Biochemist: A phenylalanine on a helix, near a leucine and several glutamates, marks this site on the target, a UBC core domain-containing protein.

The target sequence is MSKVPRSFRLLEELEKGEKGMGPESCSYGLADGDDITMTRWNGTILGPPHSNHENRIYSLSIECGPNYPDAPPVLFFISKINLPCVSPKTGQVMPSEFHLLRDWKRSCTMEKILLELRKEMASPSNKRLPQPKEGSTFK

The starting minibinder is MSRREKEEQKREYEEWFLKFFYKILFDGEPPSEEVMEIAEYIMRGAERDWDEEAVRKEVKRMGKELKDINERSRVRRLLLLFINLRRYVKALE

Predicted complex (target, then binder):
């Protein structure tokens, strides 16, 4: 039995994203609903309570390349954030600094990545980090 | 890649197509008569190697009056499945 092809895996994720990821903390979907290759996605994360991220809505771009899910997606925060795993210059979630991307497994999903990023925001070492002005974006 | 390897890869992909086609069509609420007609059209197109643009246009016409968000999403996913099949098979040729 061969592995699930890329297009089928992405159609499963598309369905789950359209039906929500549970209680409104994260969402994702195709950036263009007519994108036949299903390459470019948008994500959002609601900043966790009891943190300096609280009540902020973070927008991300997610690229699922031609080797996804054998290779990880590439993620960029569009909304500025001070978080160790995110490049302060570009907003990229740096694979070397984020365990799901560093130790990528094809069973991992966009949903898991977004939920784990939110968990990073809430961690004791990160939840009090000073944050940029709300509404600012990476260039 | 040999002709035999190409045919095996095509067959394997077509098996995945069928599995996901029926999953999309029947998981959750039963499909309406209108969705079933569109699904049957798409399957016939897959079986007969119909042109992707022709199928896309006809599916758009057949689905023009669908109002339910879930039905529209189901049809869109079935169409995407078909287009990806056509492109995969063409790339093997």
């Amino acid at each position: 039995m061969s592995k699930v092809p890329r297009s089928f895996r992405l159609l499963e994720e598309l369905e789950k994203g359209e039906k929500g990821m549970g209680p409104e903390s994260c969402s994702y979907g195709l950036a263009d609903g007519d994108d036949i290759t299903m390459t470019r996605w948008n994500g959002t994360i609601l900043g966790p309570p009891h943190s300096n991220h609280e009540n902020r809505i973070y927008s991300l771009s997610i690229e699922c390349g031609p080797n996804y899910p054998d290779a990880p997606p590439v993620l960029f925060f569009i909304s500025k954030i001070n978080l160790p795993c995110v490049s302060p210059k570009t907003g990229q979630v740096m694979p070397s600094e984020f365990h799901l991307l560093r130790d990528w497994k094809r069973s991992c999903t966009m949903e898991k990545i977004l939920l784990e990023l939110r968990k990073e925001m809430a961690s004791p070492s990160n939840k009090r980090l000073p944050q940029p002005k709300e509404g600012s974006t990476f260039k | 890649m040999s002709r035999r390897e190409k045919e095996e890869q095509k067959r394997e992909y077509e098996e995945w197509f069928l599995k996901f086609f029926y999953k999309i069509l029947f998981d959750g609420e039963p499909p309406s008569e209108e969705v079933m007609e569109i699904a049957e059209y798409i399957m016939r197109g897959a079986e007969r190697d119909w042109d992707e643009e022709a199928v896309r246009k006809e599916v758009k016409r057949m689905g023009k009056e669908l109002k339910d968000i879930n039905e529209r999403s189901r049809v869109r996913r079935l169409l995407l499945l078909f287009i990806n099949l056509r492109r995969y098979v063409k790339a093997l040729e």

Structural biologist: Every structure and binding outcome we discuss comes from a prediction model, and none is measured.

Biochemist: Lys6Arg changes a residue in the binder's first helix that has no stable target contact. Is it a predicted downgrade from the start?

Structural biologist: No, essentially a lateral move. Arginine finds no lasting partner either, so the start remains the current lead.

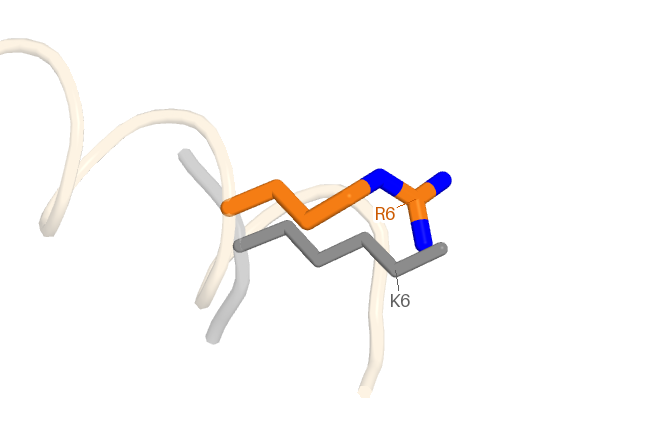
Lys6Arg, with the old side chain gray and the new orange; target residues, otherwise blue, are too distant to appear. Each close-up shows one of several predicted models, with close polar atoms joined by dashes; a bond that most other predictions lack is treated as absent in the text.

Biochemist: Phe17Met replaces a ring that grazes target Phe8. Is modelled binding improved or reduced?

Structural biologist: Neither; it performs on par. Methionine rests against Phe8 without evident benefit, and Phe17 stays.

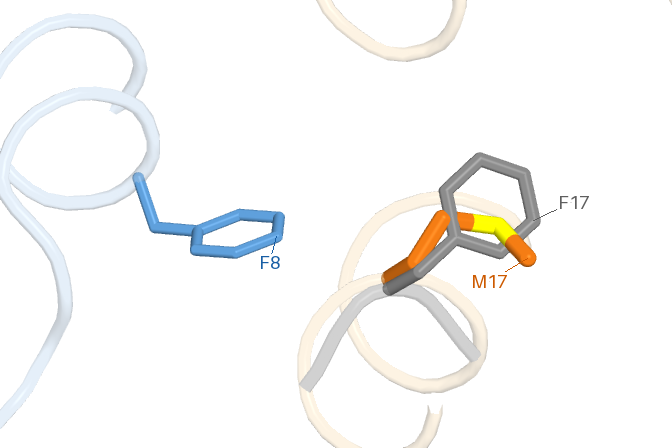
Phe17Met beside target Phe8.

Biochemist: Lys23Ile removes a salt bridge to target Glu12. Say whether it raises predicted binding.

Structural biologist: It doesn't; binding is flat. Isoleucine makes no consistent contact, suggesting the bridge contributes little. Lys23 stays.

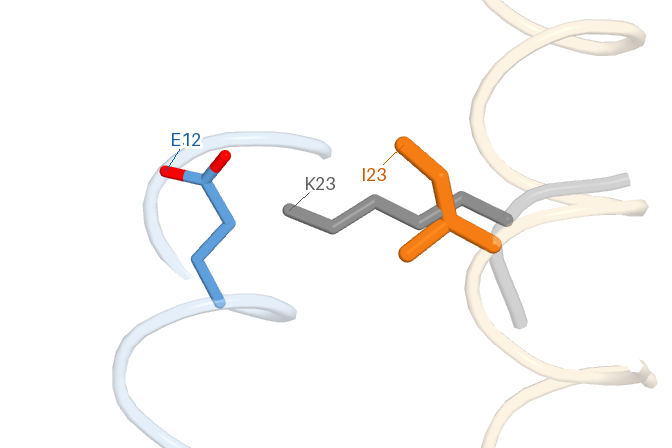
Lys23Ile beside target Glu12.

Biochemist: The binder's own Glu12 just brushes target Met1. Should Glu12Met count as a computed downgrade?

Structural biologist: No, a sideways move, and it isn't kept. Methionine gains no firm hold, probably because it sits at the interface's edge.

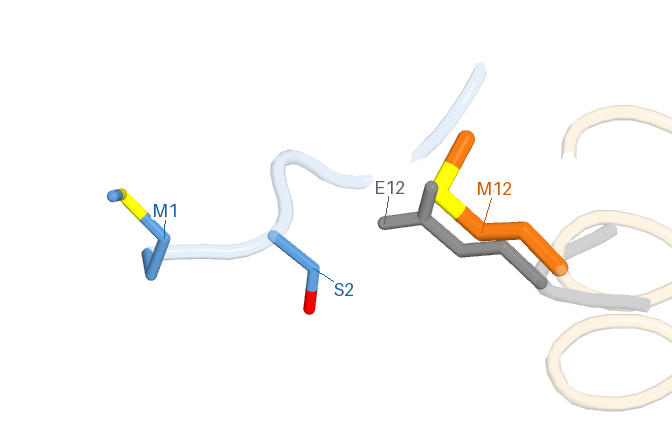
Binder Glu12Met with target Met1 and Ser2.

Biochemist: Binder Tyr13 lies against target Pro5 and Phe8 and hydrogen-bonds to Ser7. Is Tyr13Met a predicted improvement or regression?

Structural biologist: Neither, so tyrosine stays. Methionine loses the hydrogen bond but covers Pro5 and Phe8, which seems sufficient here.

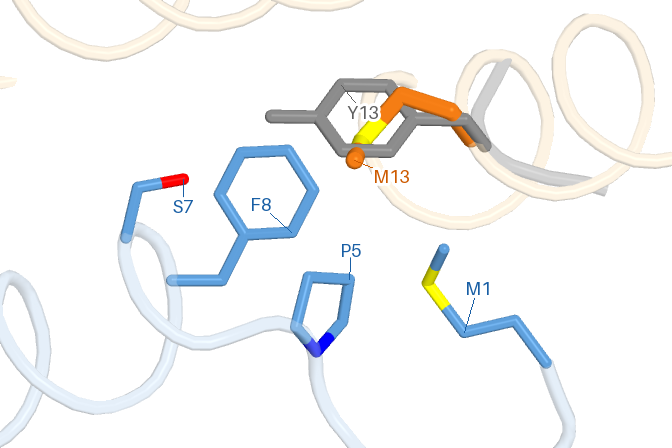
Tyr13Met with target Met1, Pro5, Ser7 and Phe8.

Biochemist: One turn along, binder Trp16 spans target Met1, Lys3, Val4, Pro5 and Phe8. Does Trp16Met raise expected binding?

Structural biologist: It does, and this becomes the current lead. Methionine keeps only Val4, Pro5 and Phe8, a nonpolar cluster that may suit a flexible chain better than a bulky ring. Meanwhile, binder Lys23 switches its salt bridge to target Glu15, and binder Arg77 reaches target Leu14.

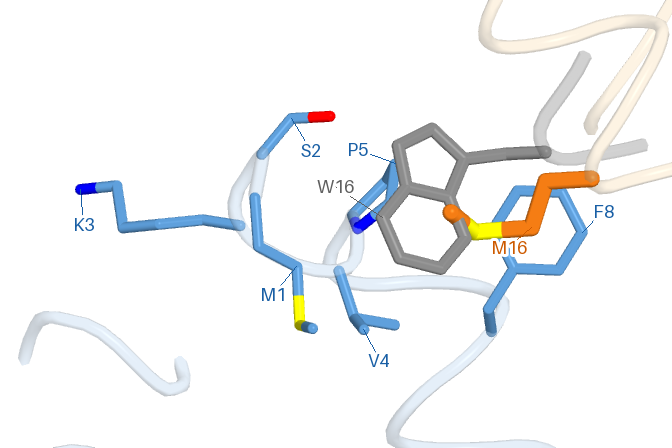
Trp16Met with target Met1 through Pro5, and Phe8.

Biochemist: Further along that helix, Phe20 contacts target Phe8 and Glu12. Is Phe20Gln a predicted downgrade from the current lead?

Structural biologist: Yes, a downgrade. Glutamine retains only Phe8, and its polar amide is probably a poor partner for that ring.

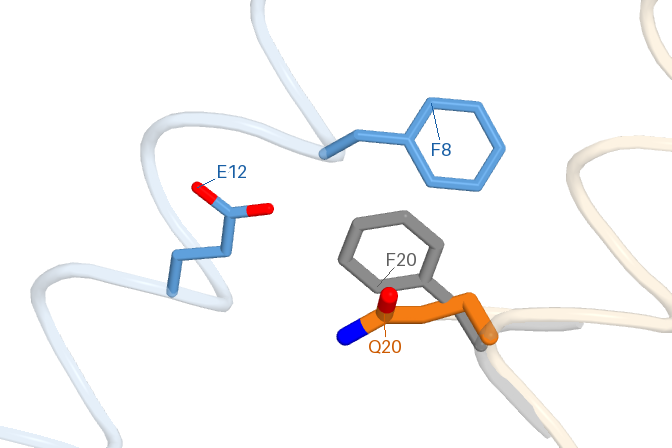
Phe20Gln with target Phe8 and Glu12.

Biochemist: In the binder's fourth helix, Ser73 hydrogen-bonds to target Glu18. Is Ser73Arg better or worse in the model?

Structural biologist: About level, so serine stays. Arginine leans on Glu18 without forming a salt bridge. Binder Asp27 gains one with target Lys19, but lost packing on target Pro5 and Leu11 may offset it.

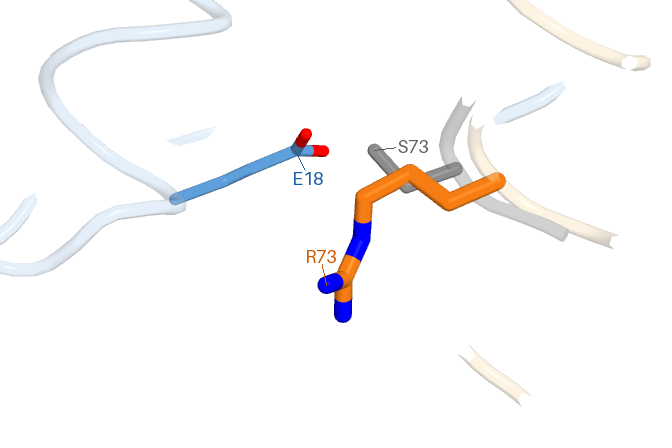
Ser73Arg beside target Glu18.

Biochemist: Leu81, on the same helix, sits against target Phe8 and Leu11. Say whether Leu81Gln raises computed binding.

Structural biologist: It doesn't; it lowers it sharply. The binder can't be placed reliably, so there are no contacts to interpret. Burying an amide against those hydrophobic residues is plausibly costly.

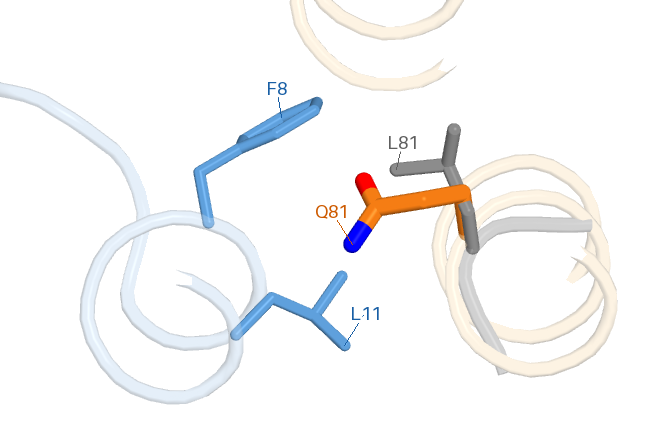
Leu81Gln laid onto the earlier design's pose, with target Phe8 and Leu11.

Biochemist: Phe20Glu puts an acid where the binder's ring meets target Phe8 and Glu12. Should we expect a downgrade?

Structural biologist: Yes, it ranks lower. Glutamate still touches Phe8 but comes close to target Glu15, so repulsion likely accompanies the loss of nonpolar surface.

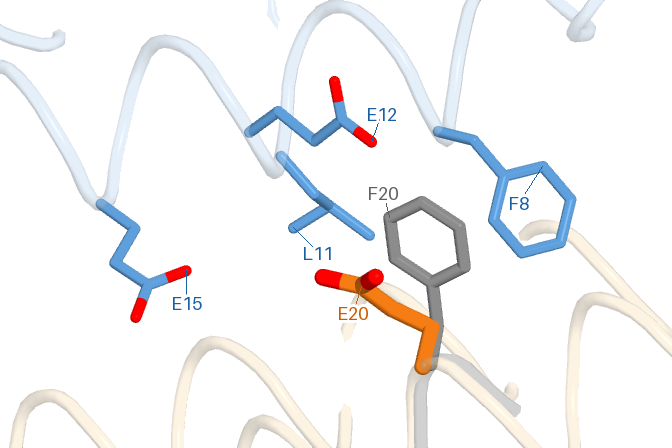
Phe20Glu with target Phe8, Leu11, Glu12 and Glu15.

Biochemist: Leu81Ala shortens the side chain facing target Phe8 and Leu11. For predicted binding, is that an improvement or a regression?

Structural biologist: A large improvement, and it joins Met16 in the current lead. Alanine only skims Leu11, but binder Phe17 now meets target Phe8, binder Ile24 meets target Glu15, and binder Asp27 pairs with target Lys19. A small nonpolar residue may let the helices settle better, even though the binder's Tyr13 hydrogen bond and Lys23 salt bridge disappear.

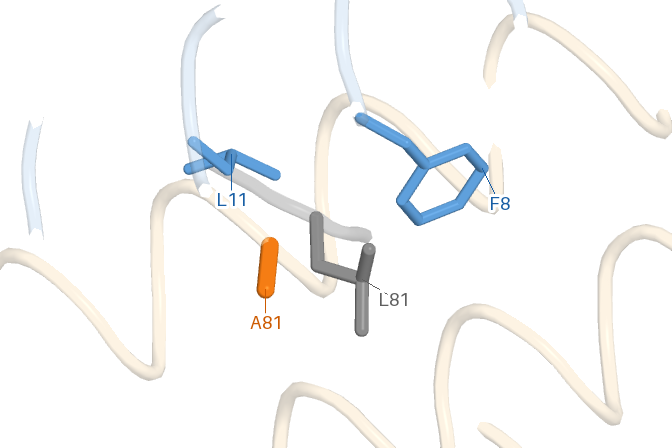
Leu81Ala with target Phe8 and Leu11.

Biochemist: Binder Arg87, further along helix four, rests on target Ile36 in a loop. Is Arg87Lys a modelled downgrade?

Structural biologist: No, essentially a tie, and arginine stays. Lysine loses that contact, which suggests it is dispensable.

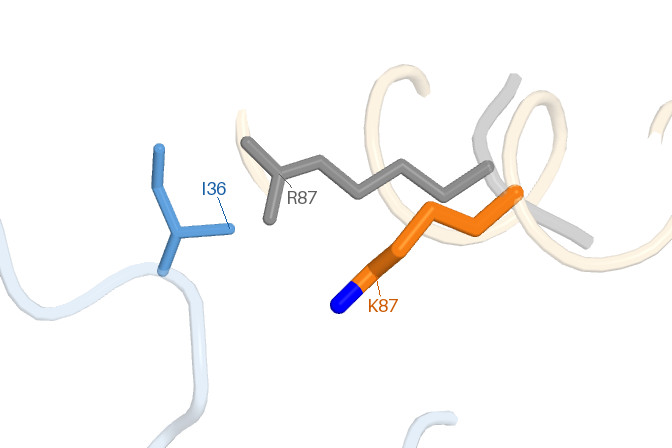
Arg87Lys beside target Ile36.

Biochemist: Binder Phe20 now touches target Leu11, Glu12 and Glu15. Does Phe20Lys raise predicted binding?

Structural biologist: No, it lowers it greatly, leaving no trustworthy bound arrangement. Despite the nearby acids, this position appears to need hydrophobic packing.

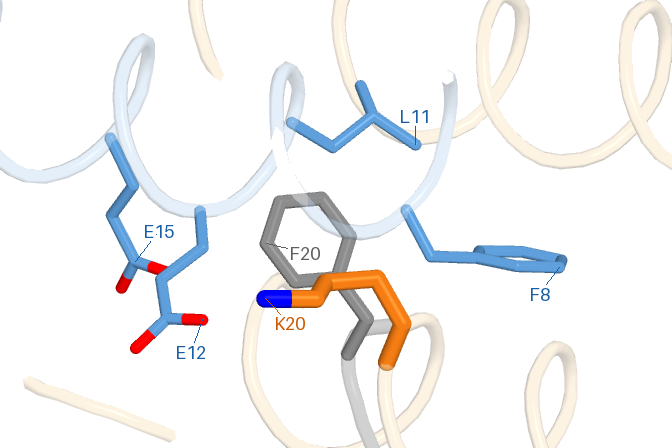
Phe20Lys with target Phe8, Leu11, Glu12 and Glu15.

Biochemist: Phe20Leu replaces that same ring with a branched chain. Is it a computed downgrade?

Structural biologist: No, an upgrade, and it enters the current lead. Leucine contacts target Phe8, Leu11 and Glu12, while binder Leu85 also reaches Phe8. Unlike the polar replacements, it preserves a greasy surface, and it probably fits more easily than phenylalanine.

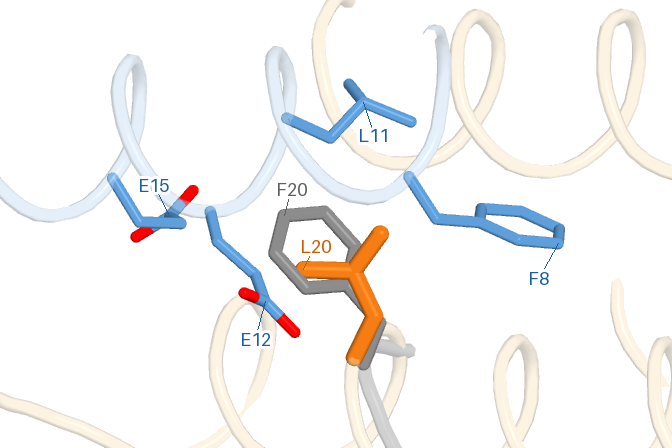
Phe20Leu with target Phe8, Leu11, Glu12 and Glu15.

Biochemist: Binder Ile24, late in helix one, lies against target Glu15. Is Ile24Tyr an expected improvement or regression?

Structural biologist: A large regression. Tyrosine touches target Leu11 and Glu15 and hydrogen-bonds to the Leu11 backbone. However, binder Arg77 shifts its salt bridge from Glu15 to target Glu18, and binder Asp27 nears the like-charged Glu15. The added bulk may upset the surrounding charge pairing.

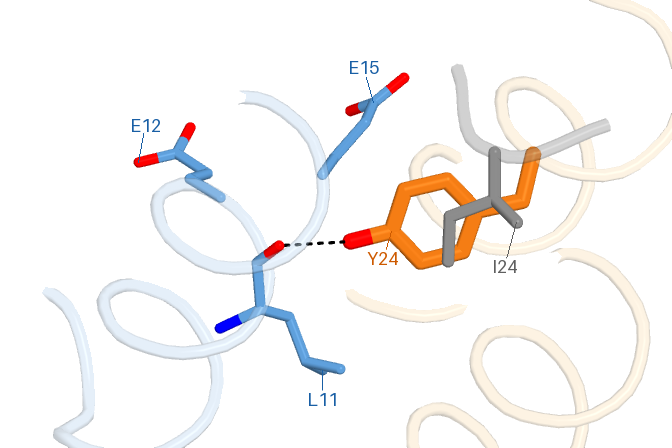
Ile24Tyr with target Leu11, Glu12 and Glu15.

Biochemist: Tyr13Phe removes the hydroxyl from the binder ring covering target Pro5 and Phe8. Say whether it raises modelled binding.

Structural biologist: It doesn't; it lowers it. The ring now touches target Ser2 and Pro5 but leaves Phe8, and binder Asn84 loses its hydrogen bond to target Ser7. Methionine also lacks the hydroxyl, yet keeps Phe8 and is tolerated in the starting design, so the shifted packing may matter more than the hydroxyl itself.

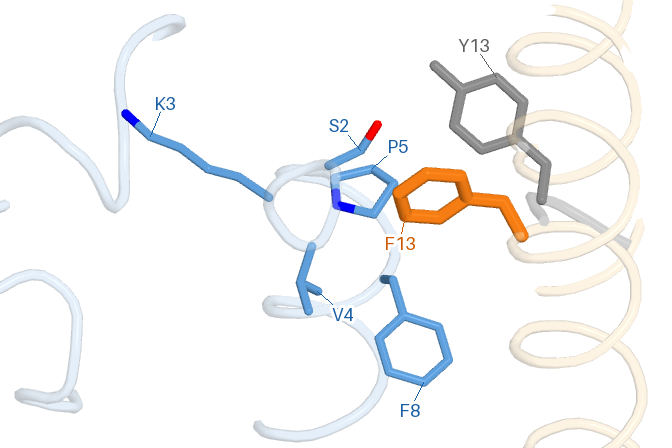
Tyr13Phe with target Ser2 through Pro5, and Phe8.

Biochemist: Binder Arg77, in helix four, lies along target Leu14, Glu15 and Glu18, forming a salt bridge with Glu15. Is Arg77Lys a predicted downgrade?

Structural biologist: Yes, so arginine stays. Lysine bridges to both glutamates and still touches Leu14, though it no longer packs against Glu15. The contacts don't clearly explain the drop.

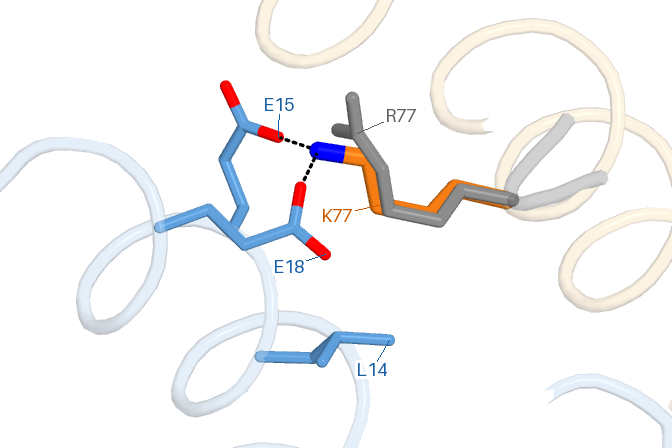
Arg77Lys with target Leu14, Glu15 and Glu18.

Biochemist: Which design ranks best overall?

Structural biologist: The one carrying Trp16Met, Phe20Leu and Leu81Ala. It has a confidently modelled interface and is predicted to bind far better than the start.

Its sequence is MSRREKEEQKREYEEMFLKLFYKILFDGEPPSEEVMEIAEYIMRGAERDWDEEAVRKEVKRMGKELKDINERSRVRRLLLAFINLRRYVKALE

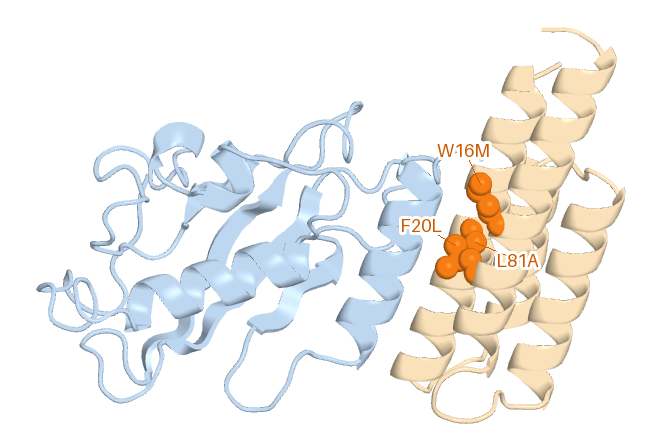
The final complex, with the target pale blue, the binder pale orange and side chains that differ from the start as orange spheres.

Biochemist: What does this target want from a binder?

Structural biologist: The predictions favor moderately sized nonpolar side chains around target Phe8 and Leu11: methionine at binder position 16 and leucine at 20, with a small alanine at 81. They also prefer tyrosine to phenylalanine at 13 and, beside target Glu15, isoleucine at 24 and arginine at 77. Binder Leu80 and Ile83 cover target Ile36, and binder Asn84 and Tyr88 hydrogen-bond to target Ser7, though no step tests those positions.

The swaps at binder positions 6, 12, 17, 23, 73 and 87 make little difference. What the predictions disfavor is a polar or charged residue at 20, glutamine at 81, a bulky tyrosine at 24 and lysine at 77.